# Design review: an antibody Fv against the parkin ubiquitin-like domain

The binder covers the β-sheet face of the ubiquitin-like domain of mouse parkin, an E3 ubiquitin-protein ligase, along with neighboring loops and the end of a helix.

Target sequence: MIVFVRFNSSYGFPVEVDSDTSILQLKEVVAKRQGVPADQLRVIFAGKELPNHLTVQNCDLEQQSIVHIVQRPRRR

Starting Fv: VH: QVQLQQSGPRLVRPSQTLSLTCAISGDSINSEYRQWSWIRQSPSRGLEWLGRTFYFKQWFNYYAVSVKSRITVNPDTSRNQFTLQLNSVTPEDTALYYCARNGGGDGFPAYFLYWGQGTLVTVSS VL: QSALTQPASVSGSPGQSITISCTGTSSDVGGYLGVSWYQQHPDKAPKVLLYDDSKRPSGVSSRFSGSKSGNTASLTISGLQAEDQADYHCSSDADFFIPVFGGGTKLTVL

The two are predicted to dock like this:
């Protein structure tokens, strides 16, 4: 299925996922695409941050779902 | 050089369907990371985005809530164009209609770089 | 009723700088989704000047600059020229891929 990732303030792109794809795996795909560390990424859907261990199916992500992925670099 | 050329009738009666066409040159409608939108402009509401279609492994549509029950945006890959259908029009649908494409690159930038020439559509009895 | 508030008009003299404001909410202008700015001359389609608050597409003069503070974005035009006389529109995403526009600002160059 295809979900749409909104990354930073002006940019988005589609990502193909399966029902058993984890939120961590989604972060890894986005991190590789954007050249950023995956551990700095937070996935937000329906106003809630999604934990790494959940899958697409367990988060109620559907075809055409839009997720926000925000980069929050570590301070210090 | 990407160019968007609009066509369609300029007068539509209330309750009928408004139909406009946007022909694309210098690009392909099914190119990845291209969003094809309809935007209208009126003195009372200013610029208003209506909806879009785009291709990424399959076709997707997004529509503004205000028109979602009445709008369809259809791609036509064989003619390299896309259409607007707005059903059950009223005089409040009178506006200057534009088609537009997003900025491009390897994603979906949230701005419109290429615009059609505009079509003024009047809805009156 | 636009979702974003702009002044109805602004004016300036050639060579001066002017600033046009665009005020929204924490869920659009004040969020992490960027603001775009468009110039529109009479009887012409809009032309993008800025996106992501301050980035210029290829071919746009550096006289156009943008900034954002809180829920307000600003377009600044320096070295004002007669051909800058036009309508100016801001835009932001209100909710995931759904752009909203400001009401527009008419710039008069005196």
């Amino acid at each position: 299925m295809i979900v749409f990732v909104r990354f930073n303030s002006s940019y988005g792109f589609p990502v193909e996922v399966d029902s058993d794809t984890s939120i961590l795996q989604l972060k890894e795909v986005v991190a590789k695409r954007q050249g950023v560390p995956a551990d700095q990424l937070r996935v937000i859907f329906a106003g809630k941050e999604l934990p790494n261990h959940l899958t697409v199916q367990n988060c109620d992500l559907e075809q055409q779902s839009i997720v926000h992925i925000v980069q929050r670099p570590r301070r210090r | 050089q990407v160019q968007l050329q609009q066509s369609g009738p300029r007068l539509v009666r209330p309750s009928q369907t408004l139909s406009l066409t946007c022909a694309i040159s210098g690009d392909s409608i099914n190119s990845e990371y291209r969003q094809w939108s309809w935007i209208r402009q009126s003195p009372s509401r200013g610029l208003e985005w209506l909806g879009r279609t785009f291709y990424f492994k399959q076709w997707f549509n997004y529509y503004a809530v205000s028109v979602k029950s009445r709008i369809t945006v259809n791609p036509d890959t064989s003619r390299n164009q896309f259409t607007l259908q707005l059903n059950s029009v009223t005089p409040e649908d009178t506006a200057l209609y534009y088609c537009a494409r997003n900025g491009g690159g390897d994603g979906f930038p949230a701005y419109f770089l290429y615009w059609g020439q505009g079509t003024l559509v009047t809805v009156s009895s | 009723q636009s979702a974003l508030t702009q002044p109805a008009s602004v004016s300036g003299s050639p060579g001066q700088s002017i600033t046009i404001s665009c005020t929204g909410t924490s869920s659009d202008v004040g969020g992490y989704l960027g603001v775009s700015w468009y110039q529109q001359h009479p009887d012409k389609a809009p032309k993008v000047l800025l996106y992501d608050d301050s980035k210029r597409p290829s071919g746009v003069s550096s006289r156009f600059s943008g900034s954002k503070s809180g829920n307000t974005a600003s377009l600044t035009i320096s070295g004002l020229q007669a051909e800058d006389q036009a309508d100016y529109h801001c835009s932001s995403d209100a909710d995931f891929f759904i752009p909203v526009f400001g009401g527009g600002t008419k710039l008069t160059v005196l």

Residues are numbered sequentially along each chain, without an antibody numbering scheme. Every structure and every effect on binding described here is computed rather than measured.

At the start, CDR-H3 lies along target Y11 to P14, and CDR-H2 covers target I2, F4, E16, Q63 and Q64. The light chain meets target R6, S9, S10, I66 and H68. Each trial mutates the baseline, meaning the best design so far, and is compared with it.

Trial 1. Heavy-chain F108H renders the binder less potent in the prediction. In CDR-H3, F108 rests against target F4, G12, F13 and P14 and shares a backbone hydrogen bond with G12. With histidine, the complex has no reliable modelled pose. A polar ring probably suits this largely nonpolar patch less well.

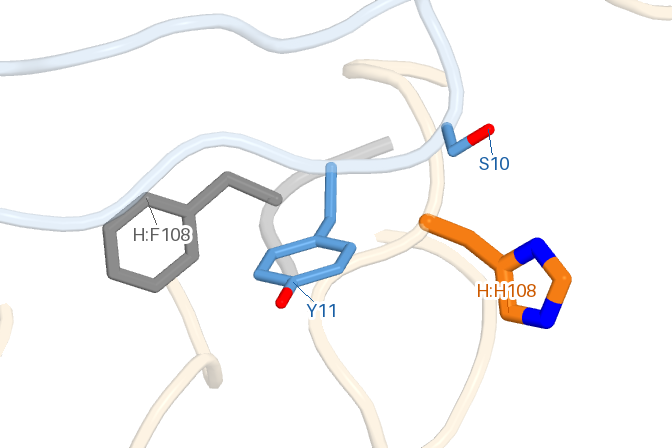
Heavy-chain F108H near target S10 and Y11, with the old binder laid onto the new pose, the old side chain gray, the new one orange and target residues blue. Throughout, dashed lines are the polar contacts of just the one model drawn; the text counts only contacts that most of the models share.

Trial 2. Against the baseline, heavy-chain F108L/P109E is predicted to win on binding. L108 gives up target F13 and P14 but retains F4, G12 and the backbone bond. Where P109 only grazes target S10 and Y11, E109 hydrogen-bonds to the serine and lies against the tyrosine. Heavy-chain F54 also picks up target P14, and heavy-chain A110 meets target S10. A closer fit along this loop may explain the gain, though neither mutation is isolated. Both are carried forward.

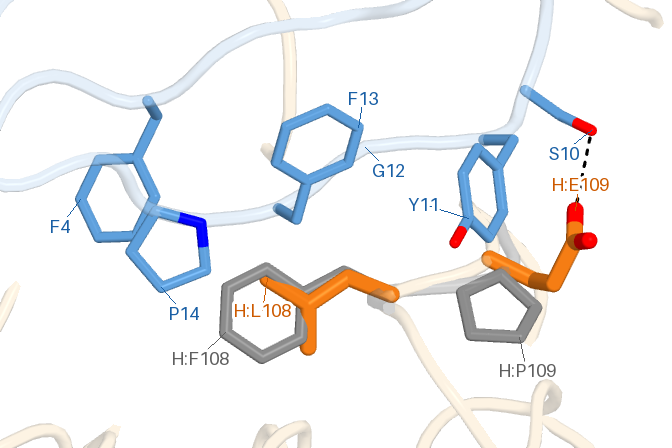
Heavy-chain F108L/P109E with target F4 and S10 through P14.

Trial 3. Predicted affinity after heavy-chain F60H stands about level with the baseline's. In CDR-H2, F60 touches target I2, Q63 and Q64, while histidine keeps I2 and hydrogen-bonds to Q63. This partly polar patch seems to accept a hydrogen bond in place of some packing. The mutation is not kept.

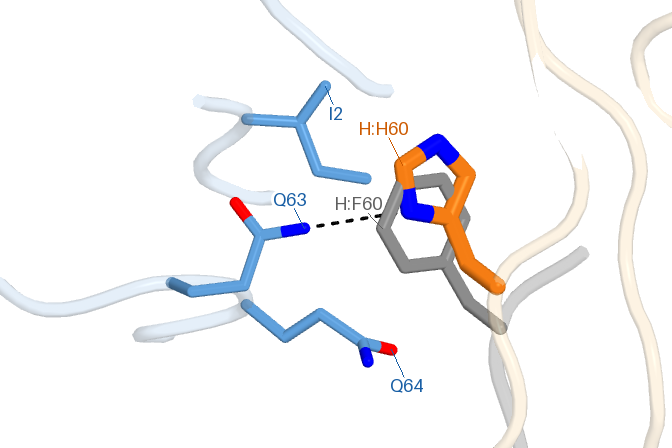
Heavy-chain F60H with target I2, Q63 and Q64.

Trial 4. Heavy-chain G107Y is predicted to render the binder far less potent. The CDR-H3 glycine only brushes target Y11, G12 and R33, yet the tyrosine variant cannot be placed with confidence. The loop may need glycine's small size or backbone freedom to lie along the target strand.

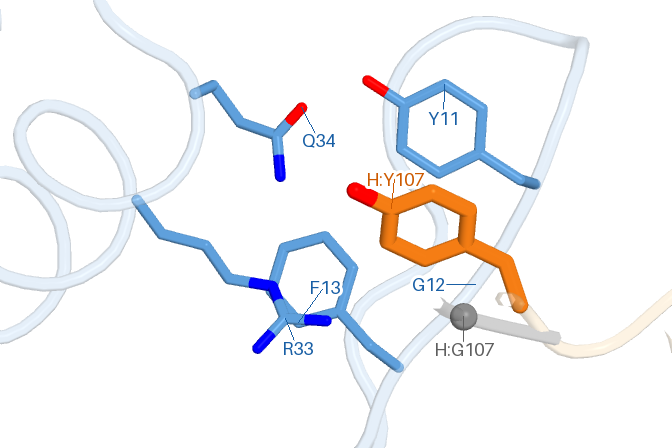
Heavy-chain G107Y with target Y11, G12, F13 and R33.

Trial 5. Against the baseline, heavy-chain L108K/light-chain L33F loses heavily on computed binding. The heavy-chain leucine covers target F4 and G12, and the CDR-L1 leucine leans on target R6. No dependable pose emerges after the change. Burying a charge beside target F4 is a plausible cause, although the light-chain mutation may contribute.

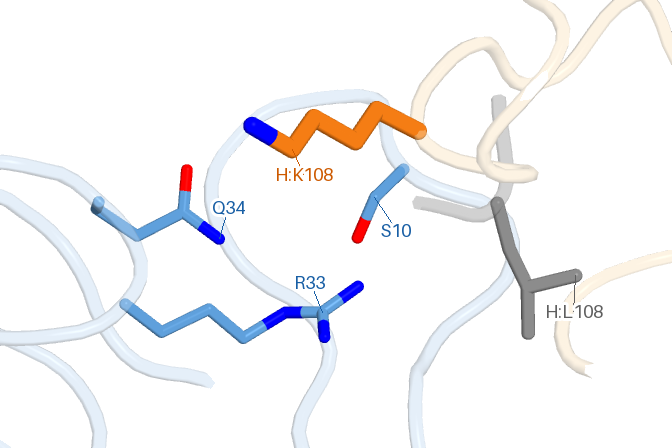
Heavy-chain L108K near target S10, R33 and Q34, with the old binder overlaid on the new pose.

Trial 6. Modelled affinity after heavy-chain L113E/light-chain I98T stands far below the baseline's. Neither original residue, in CDR-H3 and CDR-L3 respectively, touches the target consistently, and the mutant's placement is uncertain, so contacts do not explain the loss. These nonpolar side chains may support the loops from within the Fv.

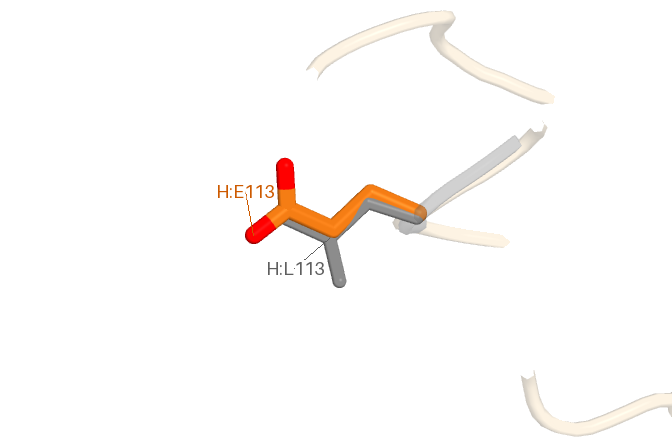
Heavy-chain L113E, with the old binder overlaid on the new pose and no target residue near enough to draw.

Trial 7. Light-chain D52A leaves the binder's predicted potency about unchanged. The CDR-L2 aspartate hydrogen-bonds to target S9, whereas alanine only skims S9 and S10. Light-chain G34 gains a backbone bond to target S9, which may compensate. The baseline keeps D52.

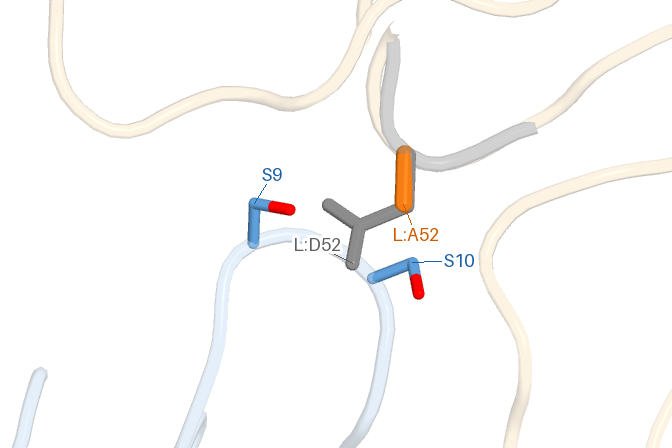
Light-chain D52A near target S9 and S10, with the old binder overlaid on the new pose.

Trial 8. Against the baseline, light-chain Y32S/F97I likely ties on predicted binding. In CDR-L1, position 32 trades packing against target I44 for a hydrogen bond to target H68. In CDR-L3, position 97 shifts from target F4 to I66. Neither aromatic ring appears essential, though opposing effects could cancel. Neither mutation is kept.

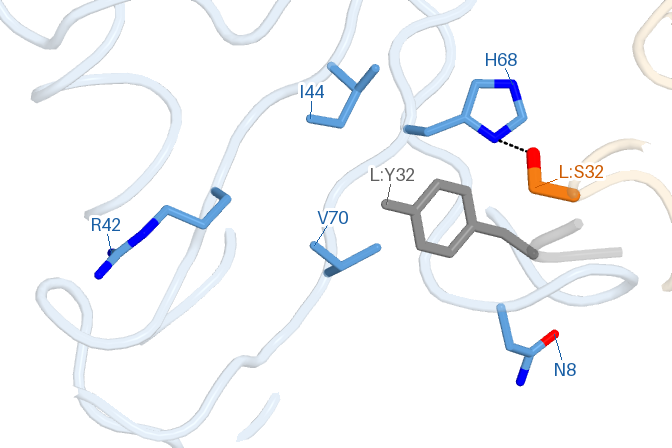
Light-chain Y32S with target N8, I44, H68 and V70.

Trial 9. Expected affinity after heavy-chain E109Q/light-chain L33E stands roughly level with the baseline's. Q109 loses the hydrogen bond to target S10 and most of the contact with target Y11. Light-chain E33 stays against target R6, whose charge it complements, and adds a hydrogen bond to target H68. Gain and loss may balance, and the baseline stays as it is.

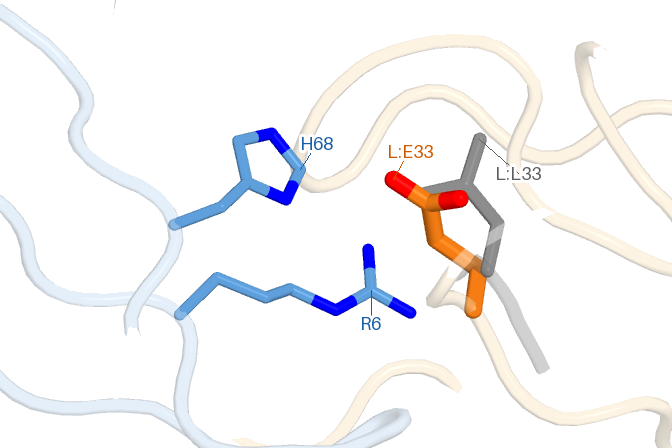
Light-chain L33E with target R6 and H68.

Trial 10. Heavy-chain Y33D/F56Y renders the binder far less potent as modelled. In CDR-H1, Y33 sits against target P14 and hydrogen-bonds to target R33, while F56 in CDR-H2 covers target I2 and P14. The mutant yields no trustworthy pose. Aspartate could in principle pair with the arginine, but it removes a ring from the proline, and the new tyrosine brings a hydroxyl to a nonpolar patch. Either could be responsible.

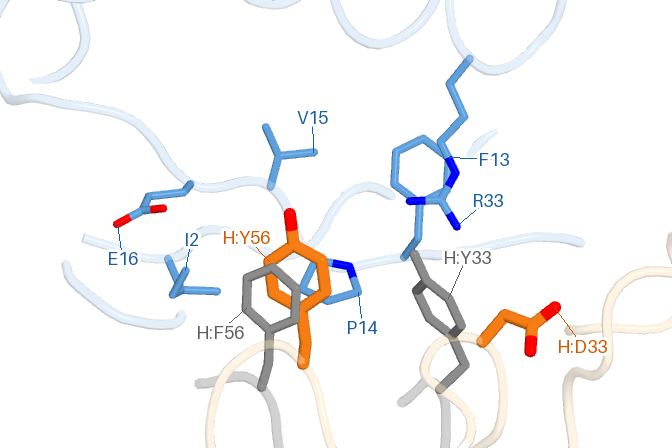
Heavy-chain Y33D/F56Y with target I2, P14, E16 and R33.

Trial 11. Against the baseline, heavy-chain L108T/light-chain Y32H is expected to lose by a wide margin. The leucine contacts target F4 and G12 and the tyrosine contacts target I44, but their replacements cannot be reliably positioned. Since light-chain position 32 accepts serine in trial 8, suspicion falls mainly on the smaller, more polar threonine, without proof.

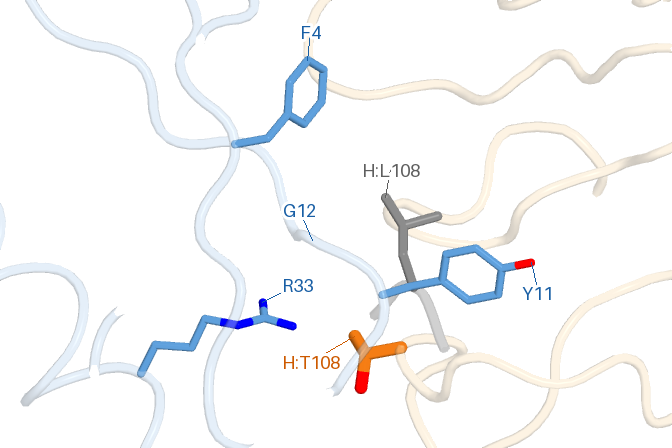
Heavy-chain L108T with target F4, Y11, G12 and R33.

Trial 12. Computed affinity after heavy-chain G107F falls far below the baseline's. Glycine's light touch on target Y11, G12 and R33 again gives way to an uncertain pose. Phenylalanine lacks tyrosine's hydroxyl, so the shared problem is probably bulk or lost backbone flexibility.

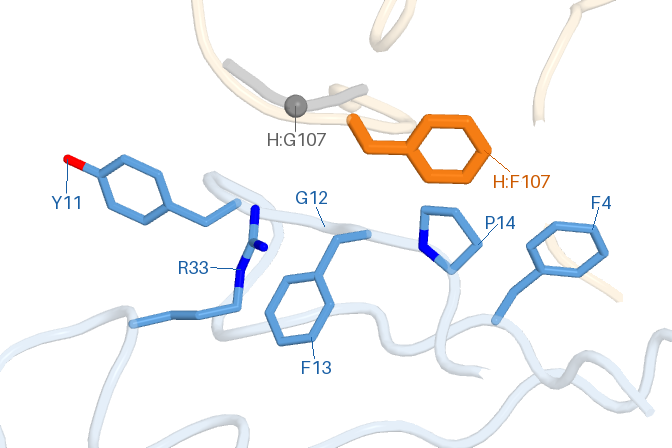
Heavy-chain G107F with target F4, Y11 through P14, and R33.

Trial 13. Heavy-chain G107Y/light-chain Y32W makes the binder far less potent in the prediction. The baseline has the glycine beside target G12 and the tyrosine on target I44, while the mutant has no well-defined placement. G107Y alone causes a large loss in trial 4, so little can be learned about the tryptophan.

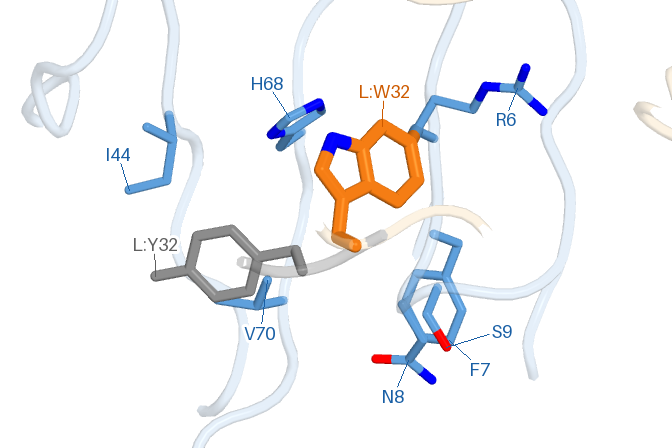
Light-chain Y32W with target R6, N8, I44, H68 and V70.

Trial 14. Against the baseline, light-chain F97H wins slightly on predicted binding. Phenylalanine contacts target F4, whereas histidine settles against target I66. Isoleucine makes the same switch in the tied pair of trial 8, so that contact alone does not clearly explain the gain. F97H joins the baseline.

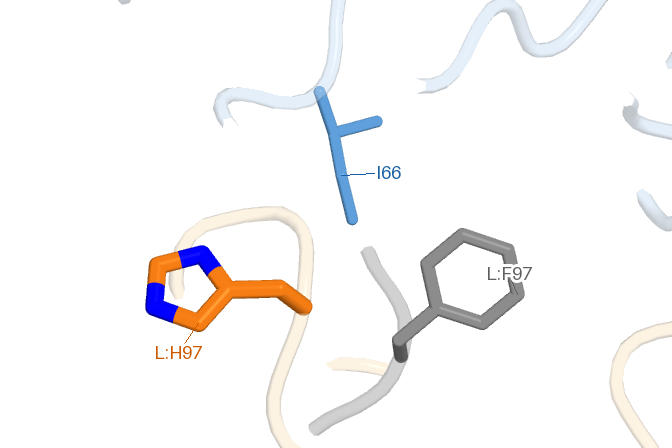
Light-chain F97H near target I66, with the old binder overlaid on the new pose.

Trial 15. Predicted affinity after heavy-chain N61L/light-chain Y51H stays about level with the baseline's. In CDR-H2, N61 has a backbone hydrogen bond with target Q64, while leucine makes no lasting contact. Light-chain framework position 51 hardly reaches target S10 with either ring. New contacts, including a hydrogen bond from heavy-chain Q58 to target Q63, may offset the losses. The pair is not kept.

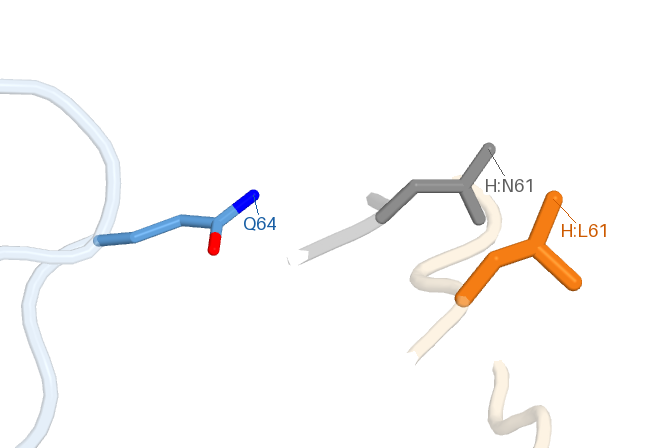
Heavy-chain N61L with target Q64.

Trial 16. Heavy-chain F60L/L108I is predicted to render the binder far more potent. L60 keeps target I2 and touches Q64 instead of Q63. I108 preserves leucine's contacts with target F4 and G12, including the backbone bond. Elsewhere, heavy-chain F56 reaches target V15, heavy-chain D106 hydrogen-bonds to target Y11, and light-chain H97 meets target Q64. The reshaped nonpolar side chains may seat the surrounding loops better, but neither can be credited alone. Both are kept.

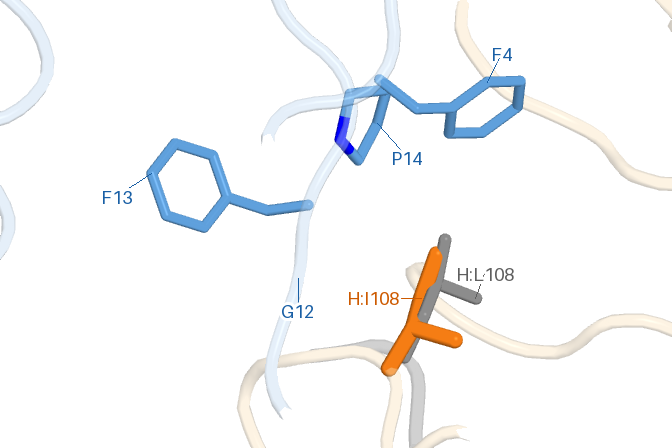
Heavy-chain L108I with target F4, G12, F13 and P14.

The best design comes from trial 16 and differs from the start by heavy-chain F60L/F108I/P109E and light-chain F97H. Its interface is modelled with confidence, and its predicted binding is far better than that of the starting Fv.

Final Fv: VH: QVQLQQSGPRLVRPSQTLSLTCAISGDSINSEYRQWSWIRQSPSRGLEWLGRTFYFKQWLNYYAVSVKSRITVNPDTSRNQFTLQLNSVTPEDTALYYCARNGGGDGIEAYFLYWGQGTLVTVSS VL: QSALTQPASVSGSPGQSITISCTGTSSDVGGYLGVSWYQQHPDKAPKVLLYDDSKRPSGVSSRFSGSKSGNTASLTISGLQAEDQADYHCSSDADFHIPVFGGGTKLTVL

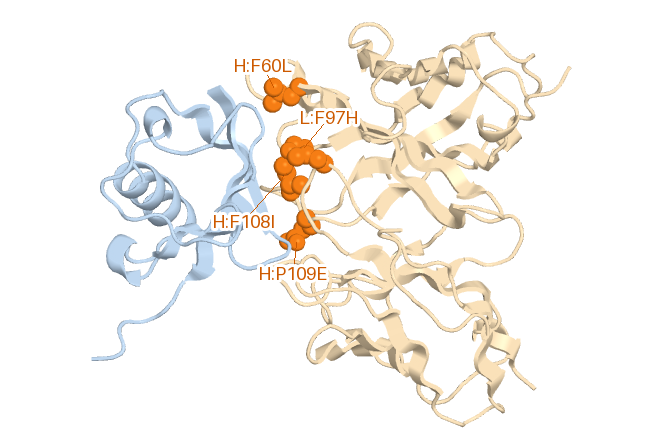
The whole final complex, with the target pale blue, the binder pale orange and side chains that differ from the start as orange spheres.

Against this target, the predictions favor a CDR-H3 that pairs its backbone with target G12 and S10, through heavy-chain I108 and A110. Heavy-chain position 108 does best with a nonpolar side chain over target F4, preceded by glycine at 107. On either side, heavy-chain D106 and E109 supply hydrogen bonds to target Y11 and S10, although the charge at 109 may be dispensable.

They also favor aromatic cover for target P14 from heavy-chain Y33, F54 and F56, with heavy-chain L60 on target I2 and heavy-chain K57 forming a salt bridge to target E16. Light-chain F96 and H97 cover target I66, and the histidine also hydrogen-bonds to the backbone of target Q64. Exchanging hydrogen bonds around target S9, Q63 and H68 brings no clear predicted gain.

The predictions argue against aromatic residues at heavy-chain 107 and polar or charged ones at heavy-chain 108. They also disfavor heavy-chain Y33D/F56Y and heavy-chain L113E/light-chain I98T, the latter a warning that nonpolar loop residues can matter even without steady contact with the target.